Student: The target is a type II toxin-antitoxin system PemK/MazF family toxin, with this sequence: MKGKIVLVPFPFTDLTAAKLRPALVIYEGEKDVVLAFLSSKVPSELSDADVLVTKNHTEAGLKVDSVIKLDKIATVLKDLIVGELGELDEELRSKVNRKLKKMLEM

The starting nanobody, numbered sequentially along its chain, is: QLQLVESGGGLVQAGGSLRLSCTASGSALLMGWFRQGPGKEREFVASIRIASGSTYYVDSVKGRFTISRDNAKNTLYLQMNSLKSEDTAVYYCAAIVYGGNEWAGHWGKGTRVTVSS

Predicted structure:
């Protein structure tokens, strides 16, 4: 699953509707995944933890320009994933890998 | 408003099979199934991207359950084979839409599946 863009729910509030968020799978464990969330709020200037994904990156399966927020990380059970939207292409994988390495280097 | 109606639930012996159906009143980008067992939280089961036919399954049902769709009838199916007692749950049809810059899920009222020994 690493490199896939998936949908995860916000907490369900009733049986008729819930909001979902896209997220990038950055690590796959046995029962869990580590996710970096996407935001459709694209800033005028990207931070060192941001990767822009445009709708021209068709393999990602997004409907609008979005930003992968590499600093907005969560570990969740795999069972929380409700579906796959797409995946990073080679260009996006390279950008994500470079920024993750820089961000996490101690 | 998108409406989802499930059917096909019932009582079945362990090792048996059932096919669930869900008729949708409108279009969705993804459709899928969730379930809630006795005393458990609702969990994801399977989904299908409507345009591509790509499928995704939770690990506990891989190889046993098959999700499919009949576009002409606007109907989603879940073929459940090799049923186990742990599959006992209310099964909910779900549709995932995109609008107003948001991803949103809609769920039906559910259909009950009971697996007995």
């Amino acid at each position: 699953m690493k490199g896939k863009i998936v949908l995860v729910p916000f907490p369900f509030t009733d049986l008729t509707a819930a909001k979902l968020r896209p997220a990038l799978v950055i690590y796959e464990g046995e029962k869990d995944v580590v996710l970096a969330f996407l935001s459709s709020k694209v800033p005028s200037e990207l931070s060192d933890a941001d990767v822009l994904v445009t709708k021209n990156h068709t393999e990602a399966g997004l409907k609008v320009d979005s930003v992968i927020k590499l600093d907005k990380i969560a570990t969740v059970l795999k069972d929380l994933i409700v579906g796959e939207l797409g995946e990073l292409d080679e260009e996006l994988r390279s950008k994500v890998n470079r920024k993750l390495k820089k961000m996490l280097e101690m | 408003q998108l409406q989802l109606v499930e059917s096909g639930g019932g009582l079945v012996q362990a090792g048996g099979s059932l096919r669930l159906s869900c008729t949708a009143s409108g279009s969705a980008l993804l459709m899928g199934w969730f379930r809630q067992g006795p005393g458990k939280e609702r969990e994801f089961v399977a989904s299908i991207r409507i345009a591509s036919g790509s499928t995704y399954y939770v690990d506990s049902v891989k190889g046993r359950f098959t999700i499919s769709r009949d576009n002409a009838k606007n109907t989603l199916y879940l073929q459940m084979n090799s049923l186990k007692s742990e599959d006992t749950a209310v099964y909910y049809c779900a549709a995932i839409v995109y609008g107003g810059n948001e991803w949103a899920g809609h769920w039906g009222k559910g259909t009950r599946v009971t697996v007995s020994s």

All structures and outcomes here come from computed predictions rather than measurements.

Is the binder's Y98H mutant expected to bind the target worse than the starting design?

Tutor: Yes, it is predicted to bind worse. Y98 rests against target K63, whereas the histidine mutant cannot be placed reliably. The larger tyrosine ring may cover the lysine's hydrocarbon stem better. The starting design remains the incumbent, our best so far.

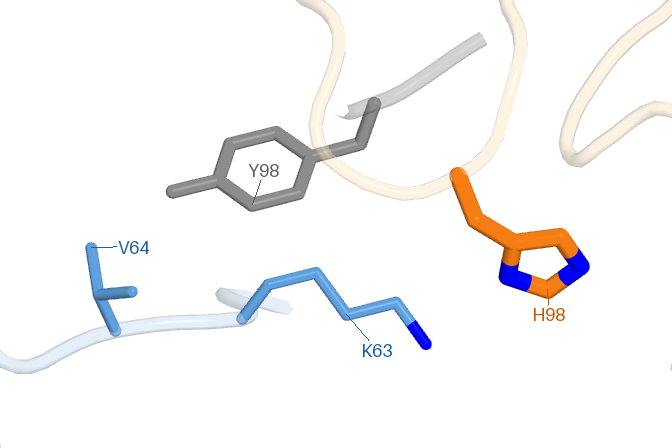
Y98H laid onto the earlier pose near target K63 and V64, with the old side chain gray, the new one orange and target residues blue. Only one of the repeated predictions is pictured each time, with dashes for its possible hydrogen bonds; some don't hold up in repeat predictions, and the text doesn't count them.

Student: Would G105I be expected to bind less well than the incumbent?

Tutor: No, far better binding is predicted, and this mutant becomes the incumbent. Glycine's backbone hydrogen bond to target A18 gives way to light isoleucine contacts with target L15 and L20. Elsewhere, binder F34 gains packing against target L15, binder R42 meets target T16, and binder Y56 hydrogen-bonds to the backbone of target K78. Binder E43 also escapes the like charge of target D79, although binder W107 loses its backbone bond to target T16 and its contact with A17. Replacing flexible glycine may settle the loop in a way that helps the wider interface.

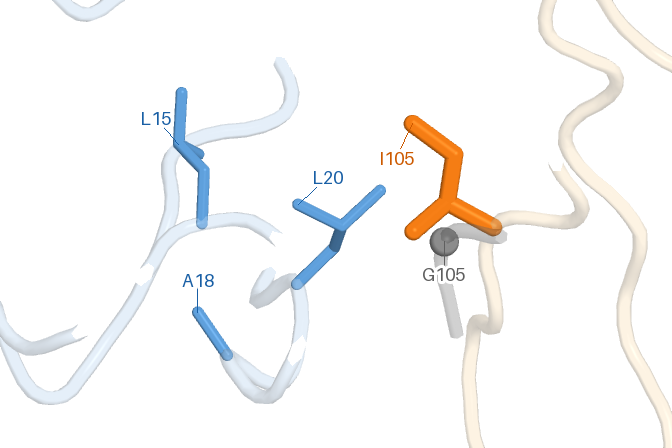
G105I beside target L15, A18 and L20.

Student: Is predicted binding diminished in the S47D mutant?

Tutor: Yes, predicted binding is greatly diminished. S47 hydrogen-bonds to the backbone of target V82, and with aspartate no dependable complex emerges. A site that suits a small hydroxyl probably has trouble taking a larger, charged group.

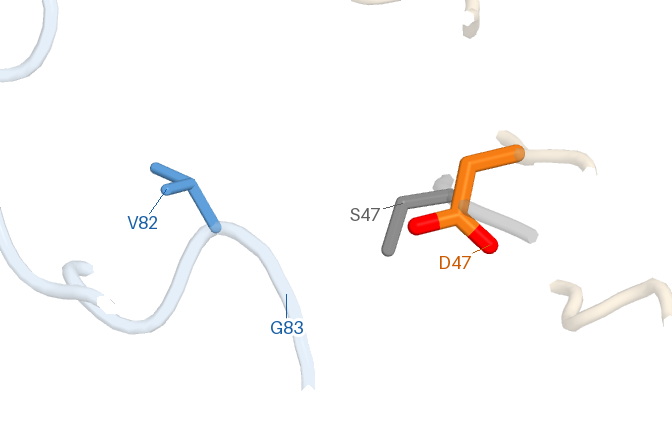
S47D beside target V82 and G83.

Student: True or false: L30K would cost the binder some of its modelled binding.

Tutor: True, and the predicted loss is large. L30 lies against target G83, where the absence of a side chain lets it approach the backbone. The lysine mutant's placement is uncertain, but burying a charge there is plausibly costly.

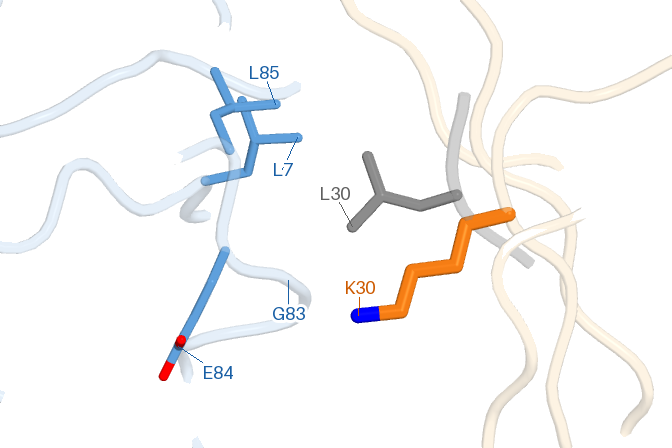
L30K among target L7, G83, E84 and L85.

Student: Rank L30Y against the incumbent: which is expected to bind more strongly?

Tutor: The incumbent, according to the predictions. Tyrosine trades leucine's contact with target G83 for packing against L85 and a hydrogen bond to the E84 backbone. Binder I105 gains contact with target A18, but binder F34, R42 and R49 lose their packing against target L15, T16 and L85, respectively, and binder E43 again approaches target D79. Accommodating the hydroxyl-bearing ring may cost more than the new bond repays.

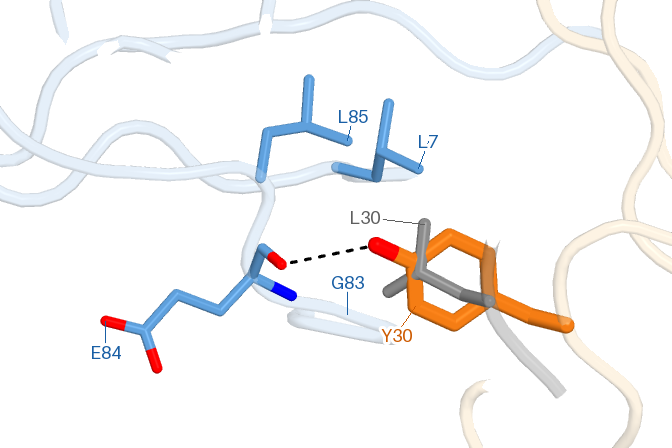
L30Y among target L7, G83, E84 and L85.

Student: Is S47L predicted to let the binder engage the target more strongly?

Tutor: No, it is expected to engage far less strongly. Leucine cannot make serine's side-chain hydrogen bond to the target V82 backbone, and the mutant has no trustworthy pose. Since a charged and a nonpolar replacement both fare badly, serine's small size, its hydroxyl or both seem to matter.

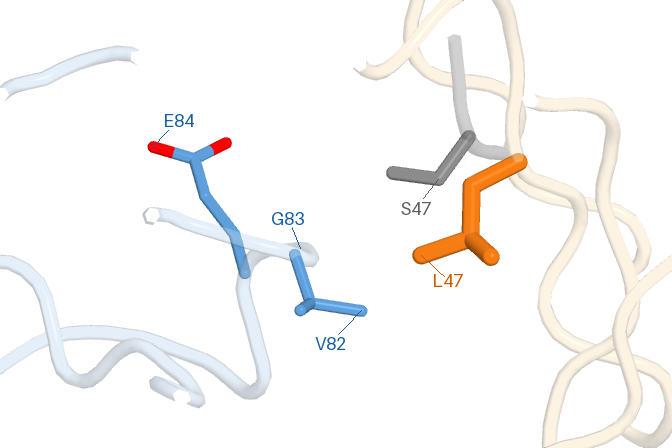
S47L beside target V82, G83 and E84.

Student: As we decide what to keep, should I96L be expected to bind worse than the incumbent?

Tutor: Yes, its computed binding is worse. Both isomers touch target L20, but the mutant loses binder Y56's hydrogen bond to target K78 and binder V58's contact with target D79. Moving the side chain's branch point may alter how the binder sits, though the local contact does not explain the loss.

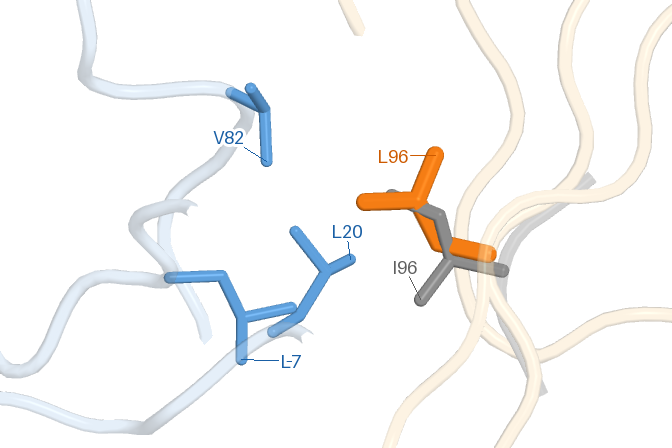
I96L near target L7, L20 and V82.

Student: Would L30P be expected to bind less well than the incumbent?

Tutor: Yes, much weaker binding is predicted. Leucine covers target G83, while the proline mutant yields no clear binding arrangement. Proline restricts the backbone and removes its amide hydrogen, so it may distort this loop.

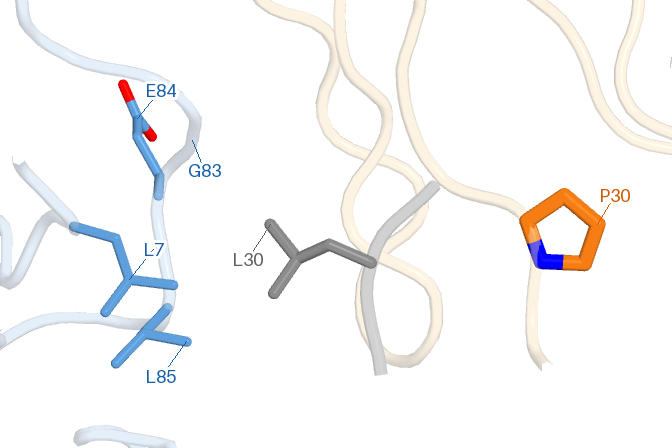
L30P laid onto the earlier pose, with target L7, G83, E84 and L85.

Student: Does the L29Y substitution diminish computed binding?

Tutor: No, predicted binding is about the same, so the incumbent stays. Tyrosine keeps leucine's contact with target K63, reaches target L85 and hydrogen-bonds to the backbone of target G61. These added contacts bring no evident advantage.

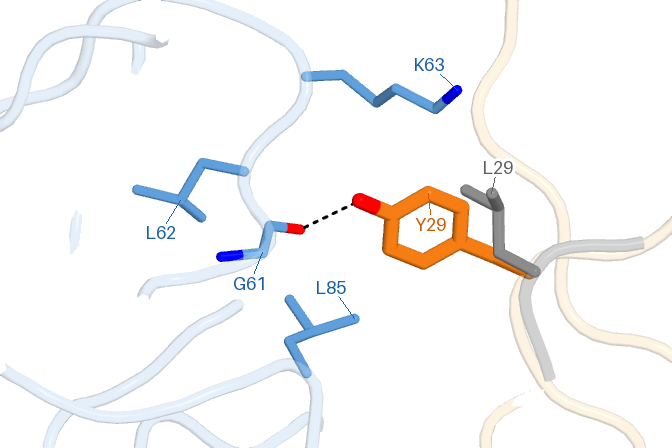
L29Y near target G61, L62, K63 and L85.

Student: True or false: I105D is predicted to cost some binding.

Tutor: False; modelled binding is retained at a similar level, and I105 stays. Where isoleucine grazes target L15 and L20, aspartate lies against K19 and L20 and hydrogen-bonds to the L20 backbone. The pose shifts: binder L29 reaches target L62 and binder L30 reaches target L7 and L85, while binder F34 leaves target L15 and binder Y56 leaves target M1 and K78. Position 105 apparently need not be hydrophobic.

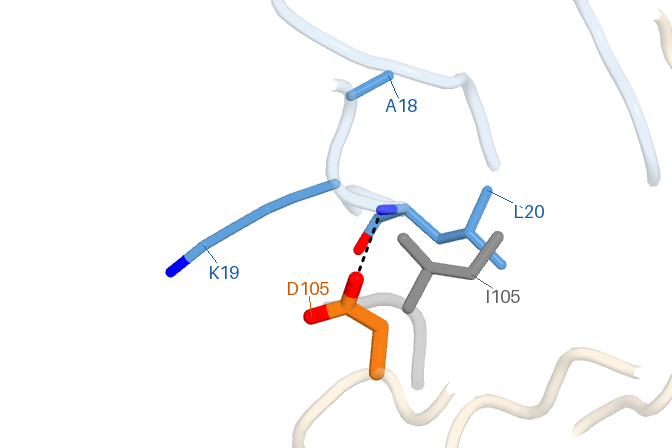
I105D with target A18, K19 and L20, the old binder laid onto the new pose.

Student: Between Y56V and the incumbent, which is expected to bind more strongly?

Tutor: Neither; they look equivalent in the predictions, so Y56 is kept. Tyrosine touches target M1 and I81 and bonds to the K78 backbone, whereas valine rests against target E84. The ring and its hydrogen bond therefore seem replaceable.

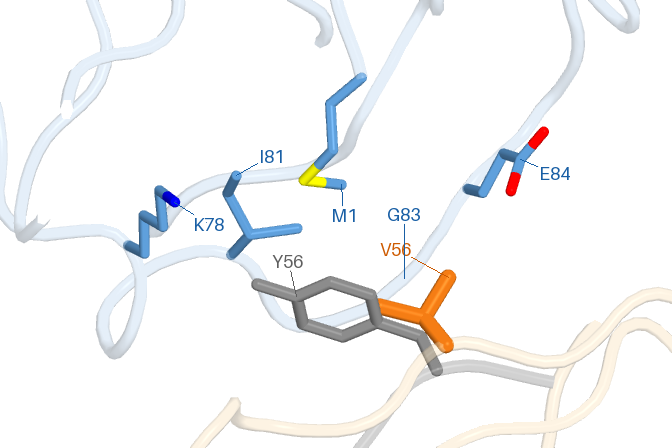
Y56V among target M1, K78, I81, G83 and E84.

Student: Is I105V predicted to let the binder engage more strongly?

Tutor: No, it is expected to engage about as strongly, leaving the incumbent in place. Instead of isoleucine's light contacts, valine sits against target L20 and restores the backbone bond to target A18, while binder Y56 loses its bond to target K78. With isoleucine, aspartate and valine all comparable, the benefit may lie in having a side chain that limits backbone flexibility.

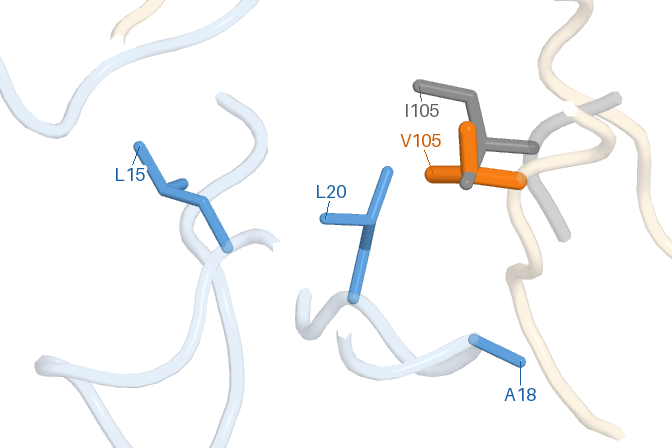
I105V beside target L15, A18 and L20.

Student: Should the R49N mutant be expected to bind worse than the incumbent?

Tutor: No, it is predicted to bind better, and it becomes the incumbent. Arginine leans on target L85 and hydrogen-bonds to its backbone. Asparagine gives up that packing but bonds to the backbones of both target E84 and L85. Binder S54 also gains a hydrogen bond to target E84, while binder R42 loses contact with target T16. A short amide, able to donate and accept hydrogen bonds, seems well matched to this exposed backbone.

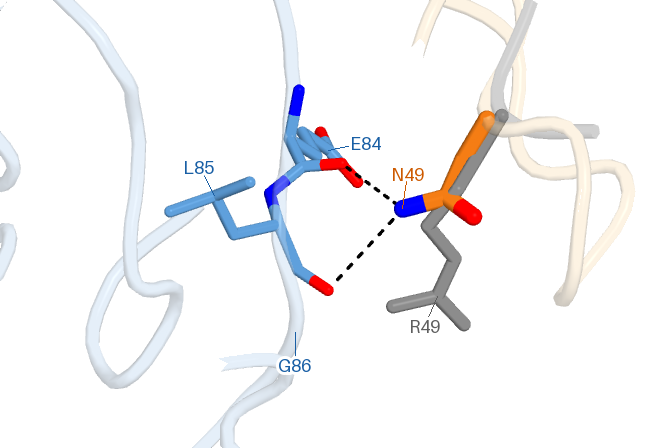
R49N beside target E84, L85 and G86.

Student: Would N49Y be expected to bind less well than this incumbent?

Tutor: Yes, weaker binding is predicted. Tyrosine contacts target L85 and bonds to the backbone of target G61, but asparagine's bonds to target E84 and L85 disappear, as does binder S54's bond to E84. That compact polar network appears to be worth more than the ring's contacts.

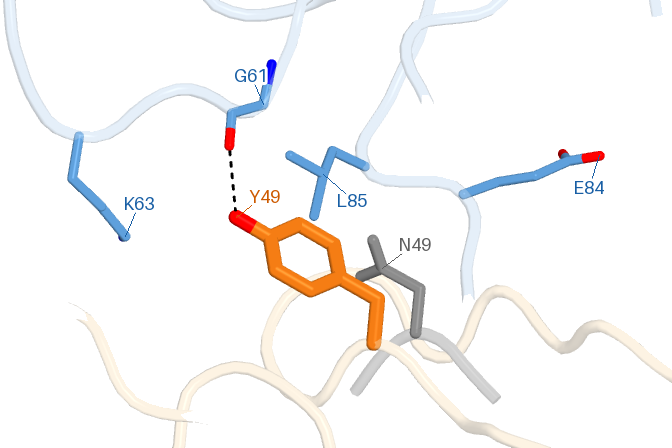
N49Y near target G61, K63, E84 and L85.

Student: Is predicted binding diminished in the A104T mutant?

Tutor: No, computed binding is essentially unchanged, and A104 stays. Alanine has no consistent target contact, and threonine only brushes target A18, while binder I105 gains a backbone bond to that residue. This side chain appears peripheral.

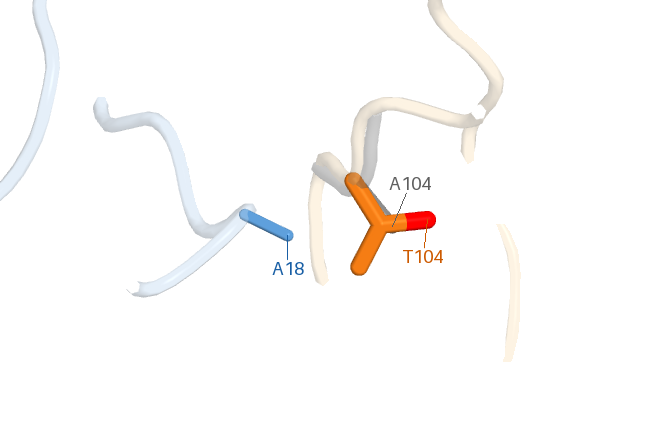
A104T beside target A18.

Student: True or false: L29D would cost the binder some of its modelled binding.

Tutor: False; it is predicted to gain binding and becomes the incumbent. Leucine simply rests against target K63, whereas aspartate forms a salt bridge with it. Since tyrosine's extra packing makes little difference here, pairing with the lysine's positive charge is the likely benefit.

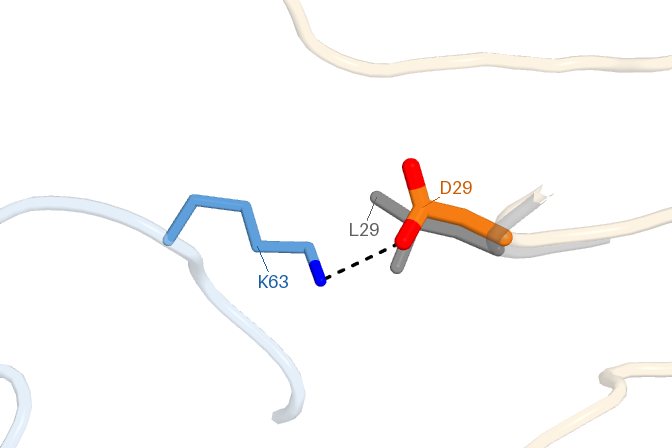
L29D beside target K63.

Student: Rank L30F against the incumbent: which is expected to bind more strongly?

Tutor: Neither; their predicted binding is equivalent, so L30 stays. Phenylalanine keeps the contact with target G83 and extends to L7, E84 and L85. However, binder N49 loses its bond to target L85, and binder S54 its bond to target E84. Broader packing may just offset the disturbed hydrogen bonds.

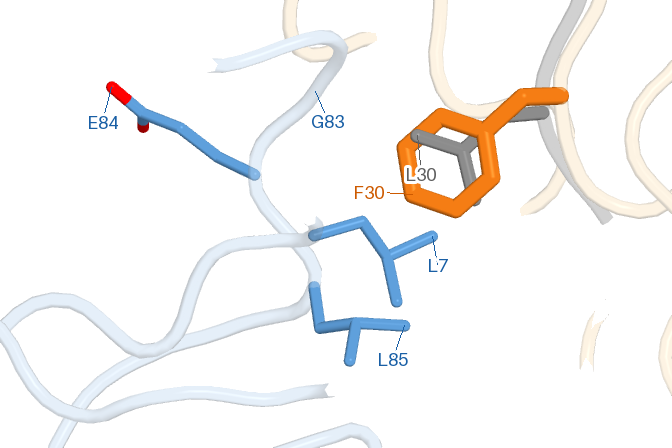
L30F among target L7, G83, E84 and L85.

Student: Which design ranks best overall?

Tutor: The one carrying G105I, R49N and L29D. It is predicted to bind far better than the start, with a confidently modelled interface. Its sequence is: QLQLVESGGGLVQAGGSLRLSCTASGSADLMGWFRQGPGKEREFVASINIASGSTYYVDSVKGRFTISRDNAKNTLYLQMNSLKSEDTAVYYCAAIVYGGNEWAIHWGKGTRVTVSS

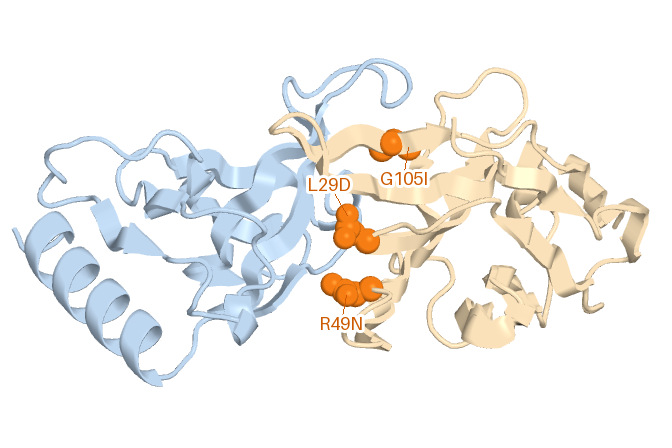
The whole final complex, with the target pale blue, the binder pale orange and the side chains from L29D, R49N and G105I as orange spheres.

Student: What does this target want from a binder?

Tutor: The predictions favor a nonpolar center with well-placed polar contacts around it. Binder I96, W103 and I105 gather on target L20, with W103 also bonding to its backbone, and binder F34 and F44 cover target V82. Binder E102 forms a salt bridge with target K19. The roles of F34, F44, E102 and W103 rest on modelled contacts alone, since no mutant tests them.

Near target K63, the predictions favor aspartate at binder position 29 and tyrosine over histidine at 98. Along the target backbone from V82 to L85, they favor short hydrogen-bonding side chains on the binder, serine at 47 and asparagine at 49, with nonpolar leucine or phenylalanine at 30. Position 105 does similarly well with isoleucine, valine or aspartate, while 56 tolerates valine and 104 threonine.

They disfavor glycine at 105, aspartate or leucine at 47, leucine at 96, and the longer arginine or tyrosine at 49. At 30, tyrosine fares worse, and lysine and proline far worse. An added contact is best judged together with whatever it displaces elsewhere in the interface.